# Minibinder variants against ENY2

The target is the transcription and mRNA export factor ENY2 from Tylenchoidea.

Target sequence: MSLTNSLKKLQRKEELEKDFVESGERDRVEEIVVRRLEETGWTQQVEGMCREYISKNGCERIELKKMVDELKDNSRKIVPDEVKRELMKLIQDFVNSKTGEEGGGD

Starting binder: NFDEKYGFLGYPKSTRKVYKKIFDKILKGPVIDLLIAKSIIKADKNNPKVSKEVVKKLEEEEAAQ

All structures and binding outcomes here are computed predictions, with no experiment behind them.

## The binder's second helix and the target's terminal helices

In round 1, the predicted grip of the Y19F variant neither tightens nor loosens. The tyrosine, in the binder's second helix, lies against target M88, I91, Q92 and V95, and phenylalanine keeps all but I91. The hydroxyl looks dispensable, and the starting design remains the baseline.

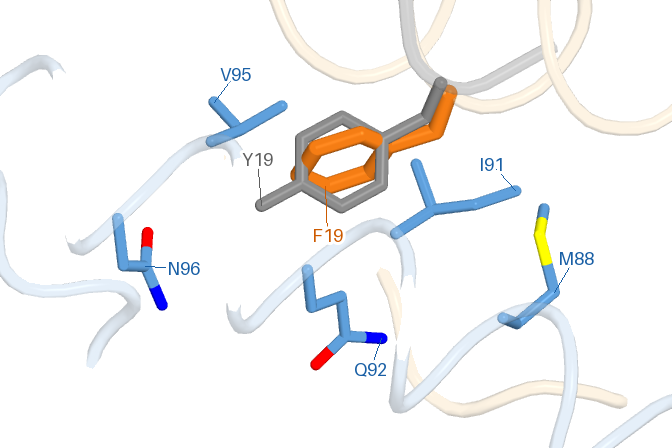
Y19F beside target M88, I91, Q92 and V95, with the old side chain gray, the new one orange and target residues blue. These views use one predicted model apiece and draw its polar contacts as dashes; the text follows the consensus of the predictions, so the two can differ.

Round 2 sets Y19M against the baseline, and its predicted binding is superior. Methionine keeps target I91, Q92 and V95 and gives up M88, while binder Y6 and F8 now reach Q92 and binder Y11 reaches V95. A flexible hydrophobic chain may fit this patch better than either ring, letting its neighbors settle. Y19M is carried forward.

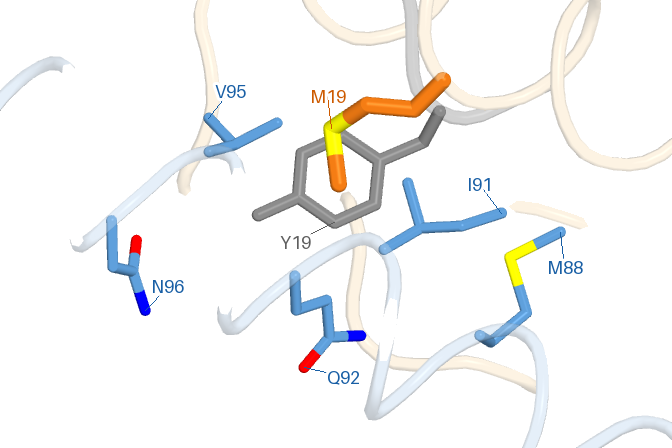
Y19M beside target M88, I91, Q92 and V95.

My read on K21R, in round 3, is probably no real difference in predicted affinity. Either side chain reaches from the second helix to form a salt bridge with target E17, so arginine seems to add nothing. Lysine stays.

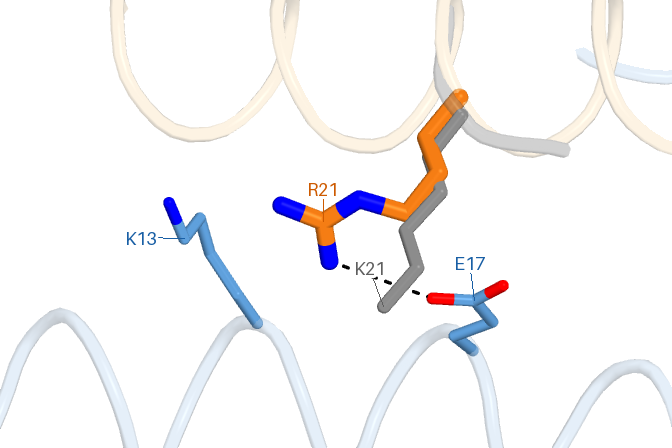
K21R with target K13 and E17.

## Around target W42

Round 4 combines F23R/I32H, and the modelled grip loosens. Binder F23, in the second helix, rests against target K84, L87, M88 and I91, of which arginine retains only L87 and M88. In the third helix, histidine keeps the isoleucine's contact with target W42 and adds K72, S75 and R76. A charge in the hydrophobic patch could be costly, as could a polar ring beside the tryptophan, but I can't separate the two. Neither is kept.

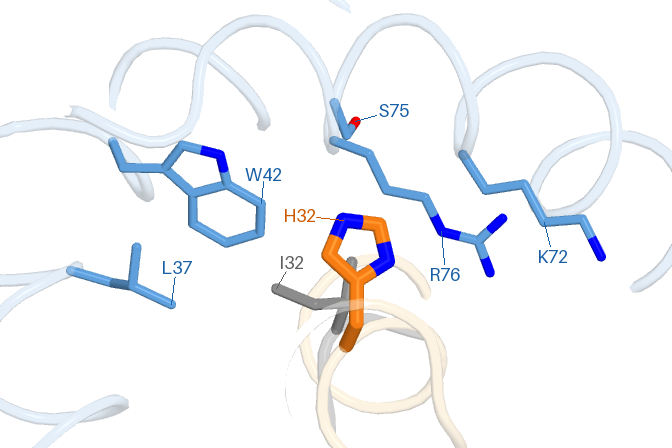
I32H among target L37, W42, K72, S75 and R76.

Round 5 compares I32L with the baseline and finds the computed binding indistinguishable. Leucine holds on to target W42 and also reaches L37, while binder Y11 loses target V95. Either aliphatic shape appears to suit this nonpolar spot, and isoleucine stays.

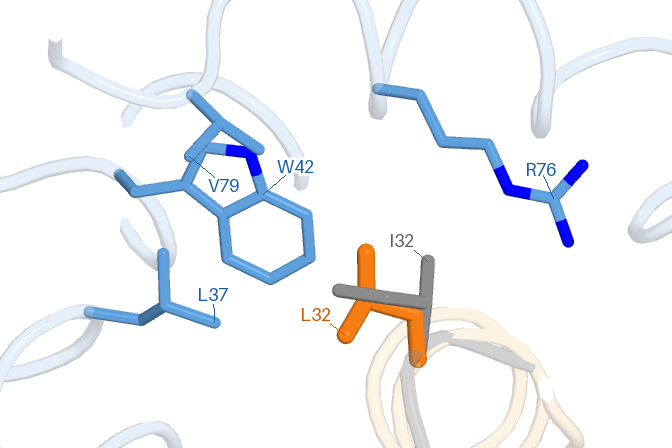
I32L with target L37, W42, R76 and V79.

## The polar margins

For E61A in round 6, the prediction reads as probably no real change in affinity. This glutamate in the binder's fourth helix only grazes target K65, and alanine has no lasting contact. There was apparently little to lose, and the baseline stands.

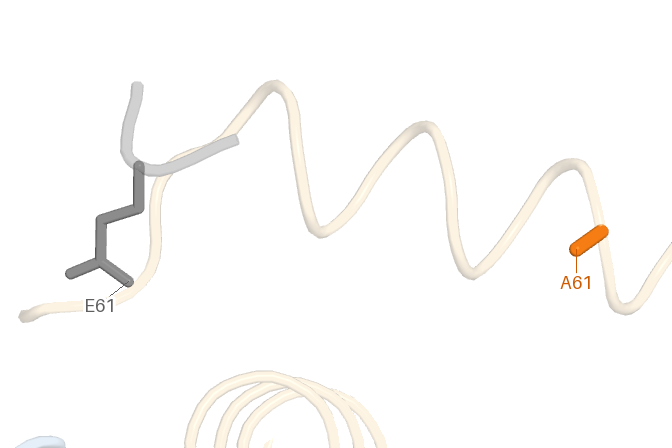
E61A, with the old binder laid onto the new pose and no target residue near enough to draw.

With V18R in round 7, the predicted grip is neither tighter nor looser. The second-helix valine touches target K13, L16 and E17. Arginine loses E17 but keeps the others and hydrogen-bonds to the K13 backbone. Its long aliphatic stem may stand in for valine, which is retained.

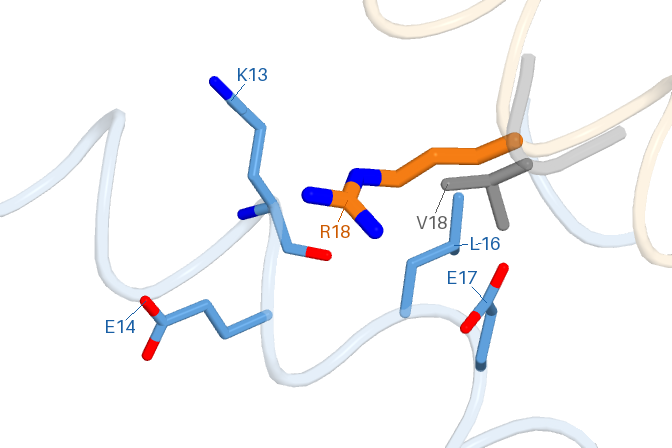
V18R with target K13, E14, L16 and E17.

Set against the baseline in round 8, S39K is indistinguishable in modelled binding. The third-helix serine touches target E47, whereas lysine forms a salt bridge to it and lies along T43 and V46. Meanwhile binder I32 loses target W42, and binder D33 and I36 lose target V68. Those losses may offset the new charge pair, and serine stays.

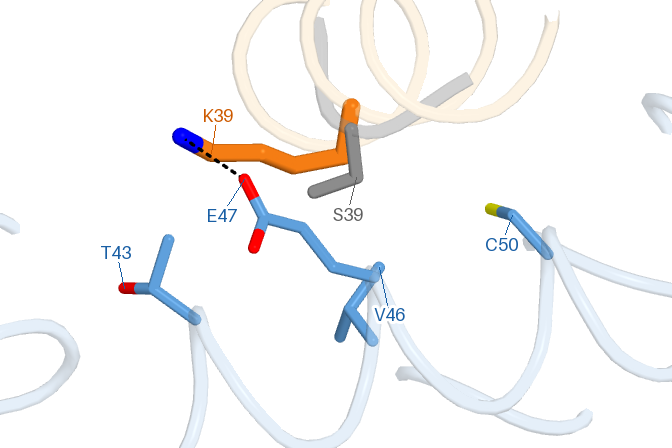
S39K with target T43, V46, E47 and C50.

I read K5G, in round 9, as probably making no difference to computed affinity. The first-helix lysine has a salt bridge to target D81 and a backbone hydrogen bond to R85, and glycine holds neither. Binder G7 and F8 gain contacts with target Q92 and I91, respectively, perhaps in compensation. The baseline is unchanged.

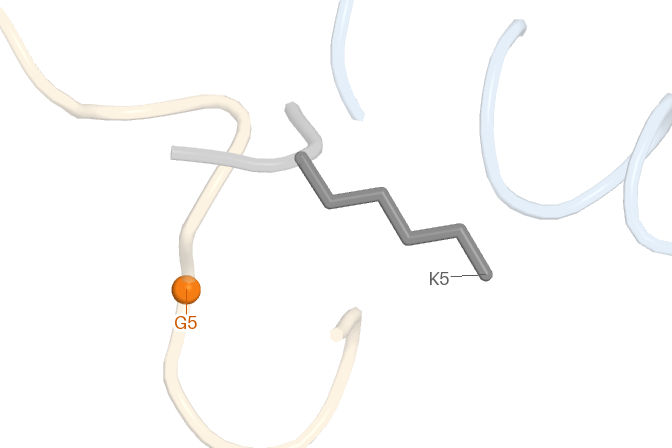
K5G, with the old binder laid onto the new pose and no target residue near enough to draw.

Round 10 pairs Y11S/S39K, and the predicted grip loosens. In the baseline, binder Y11 extends from a loop onto target Q92, V95 and N96, hydrogen-bonding to N96. The variant cannot be placed reliably on the target, so its contacts are unknown. Since S39K alone is neutral, I suspect the loss of the tyrosine, though an effect of the combination is possible. Both substitutions are dropped.

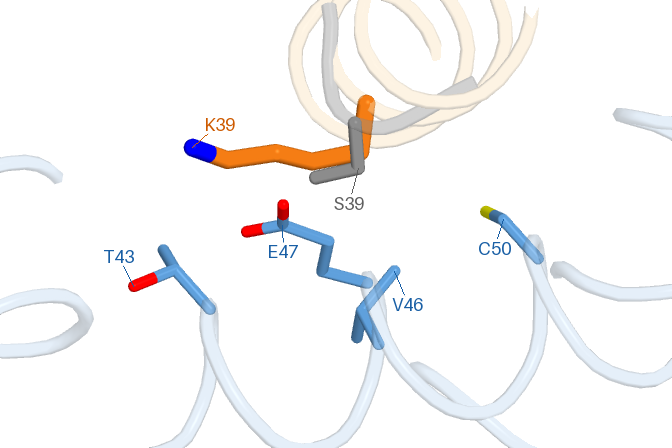
The S39K substitution of the pair, with target T43, V46, E47 and C50.

## From target R76 to the patch around M67

Round 11 sets K28N against the baseline, and their predicted binding cannot be told apart. The lysine, late in the second helix, leans on target R76. Asparagine does too, adding hydrogen bonds through its backbone and side chain. Such bonds may merely replace ones to water, and lysine stays.

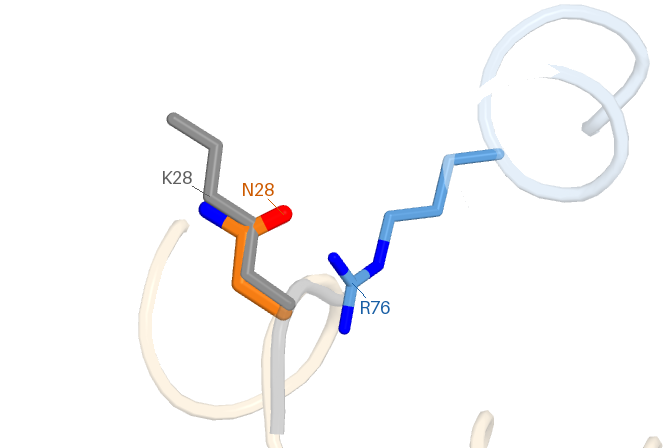
K28N beside target R76.

The modelled grip of I40L, in round 12, holds steady. The third-helix isoleucine sits among target C50, L64, M67 and V68, and leucine extends that reach to I54 and L71. Touching more of this hydrophobic patch brings no evident benefit, so the baseline stands.

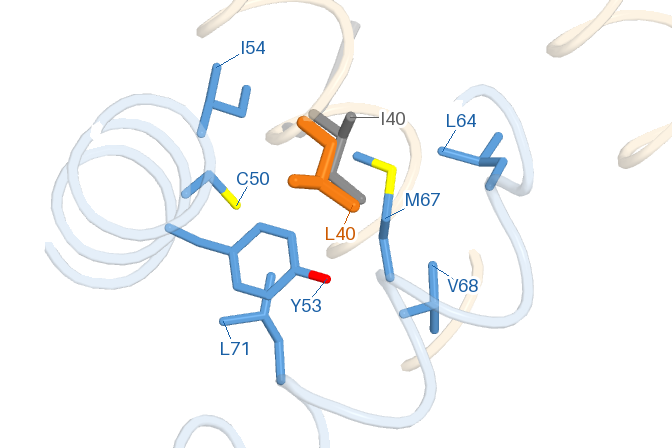
I40L among target C50, I54, L64, M67, V68 and L71.

## Around target M88 and E17

My read on F8L in round 13 is a probable gain in predicted affinity. The first-helix phenylalanine touches target M88 and Q92, while leucine touches only M88. Elsewhere, binder M19 gains target M88 and binder S39 gains target V46. The smaller side chain may allow a closer fit around the target's methionine. F8L joins Y19M in the baseline.

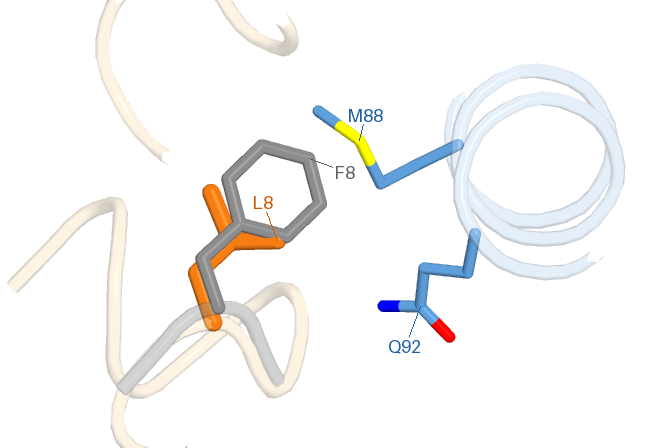
F8L with target M88 and Q92.

Compared with that baseline in round 14, K21N is indistinguishable in computed binding. Asparagine still touches target E17, exchanging the salt bridge for a hydrogen bond. Together with K21R, this suggests that a polar partner serves E17 as well as a charged one. Lysine is again retained.

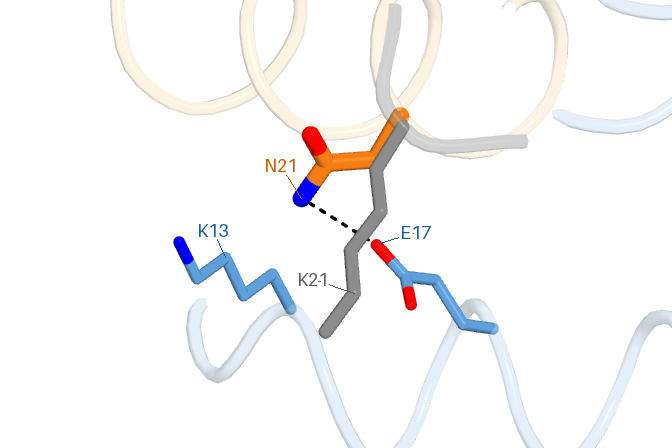
K21N with target K13 and E17.

Round 15 combines Y6K/D44A, and the predicted grip tightens greatly. The first-helix tyrosine lies against target K84, R85 and M88, with a backbone hydrogen bond to Q92, yet lysine makes no persistent contact. In the third helix, the aspartate touches target I54, which alanine only brushes. Binder N1 and F2 gain backbone hydrogen bonds to target D81, while binder K5 loses its salt bridge there.

Removing the ring may let the binder's N terminus reseat, and removing a carboxylate beside the nonpolar target I54 may also help. Neither substitution is tested alone, and the contacts don't fully explain so large a gain. Both are carried forward.

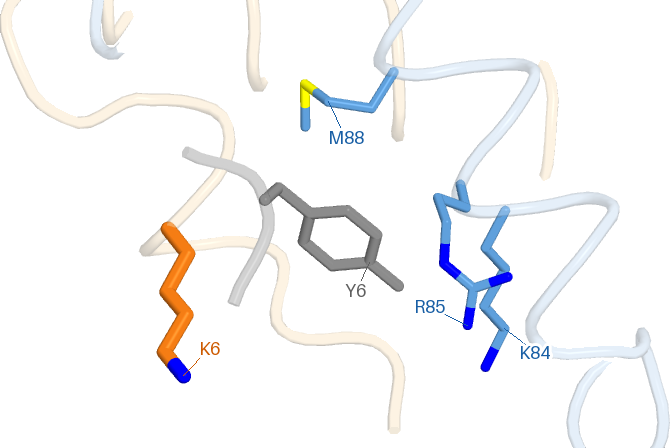
Y6K with target K84, R85 and M88.

## The target loops at I62 and V79

For V54Q in round 16, my read is probably no real difference in modelled affinity. The fourth-helix valine rests on target I62, whereas glutamine meets E60 in the same loop. Trading a nonpolar contact for a polar one seems tolerated here, but valine stays.

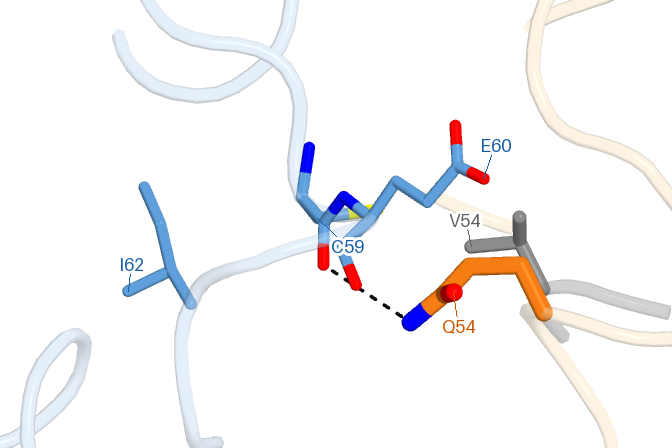
V54Q with target C59, E60 and I62.

In round 17, I40T neither tightens nor loosens the computed grip. Threonine keeps target L64 and M67 but loses C50 and V68, while binder I36 gains target L71 and binder I41 gains target L64. With leucine also neutral, the position looks forgiving, perhaps because neighbors share the load. Isoleucine is retained.

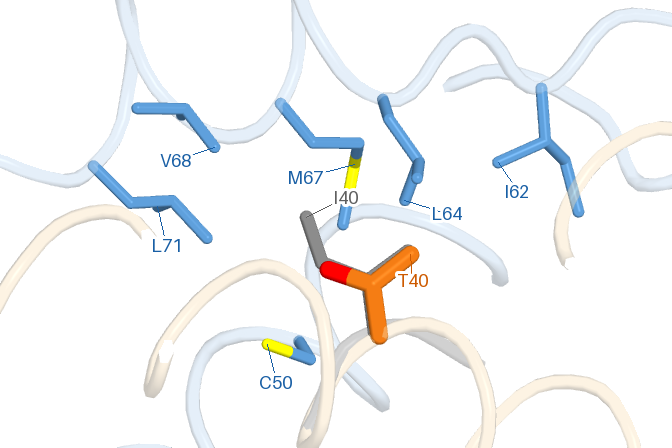
I40T among target C50, L64, M67, V68 and L71.

Round 18 sets L27Y/V50F against the baseline, and its predicted binding is inferior. In the second helix, tyrosine keeps the leucine's backbone hydrogen bond to target R76 but leaves L87 to lie against R76, V79 and K84. In a binder loop, phenylalanine adds target I54 to the valine's contacts with C59 and I62. Binder N1 and F2 also lose their hold on target D81. The added bulk may shift the binder, though I can't assign that to either substitution. Neither is kept.

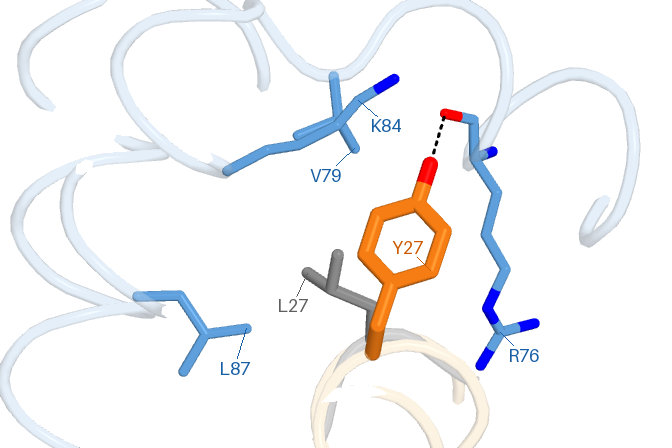
L27Y with target R76, V79, K84 and L87.

## The interface as a whole

The best design of the series is Y6K/F8L/Y19M/D44A, predicted to bind far better than the start, with a confidently modelled interface.

Its sequence: NFDEKKGLLGYPKSTRKVMKKIFDKILKGPVIDLLIAKSIIKAAKNNPKVSKEVVKKLEEEEAAQ

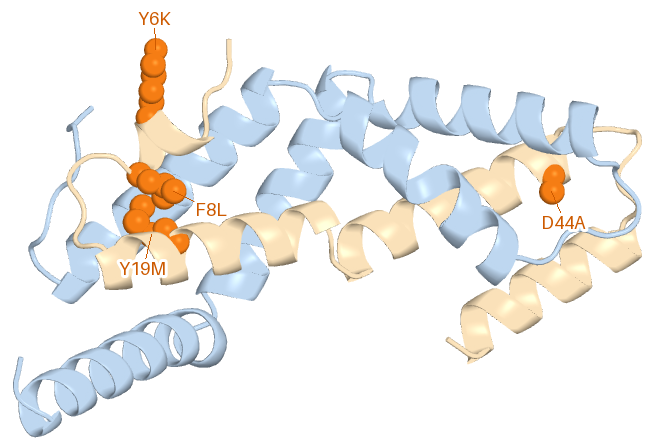
The whole complex, with the target pale blue, the binder pale orange and side chains that differ from the start as orange spheres.

The predictions favor a binder that covers two largely hydrophobic surfaces. Binder F2, L8, M19, I22, F23, I26 and L27 cover the one formed by target F20, L87, M88, I91 and V95. Here methionine is preferred to either ring tried at binder position 19, and leucine to phenylalanine at 8. Alongside, binder Y11 hydrogen-bonds to target N96, and its tyrosine looks worth keeping. Lysine at 6 and alanine at 44 are favored as a pair, with the binder's N-terminal backbone meeting target D81.

On the other surface, binder I32, L35, I36 and I40 meet the region around target W42, L64, M67 and V68. Medium-sized aliphatic side chains suit it, and position 40 also accepts threonine. At the margins, a polar side chain at binder position 21 suffices for target E17, and added salt bridges or hydrogen bonds at 18, 28 and 39 bring no predicted gain.

The predictions argue against F23R/I32H, Y11S/S39K and L27Y/V50F. I take these as cautions against putting charged or polar groups into the central hydrophobic contacts, stripping the loop of its tyrosine, and enlarging binder positions 27 and 50 together.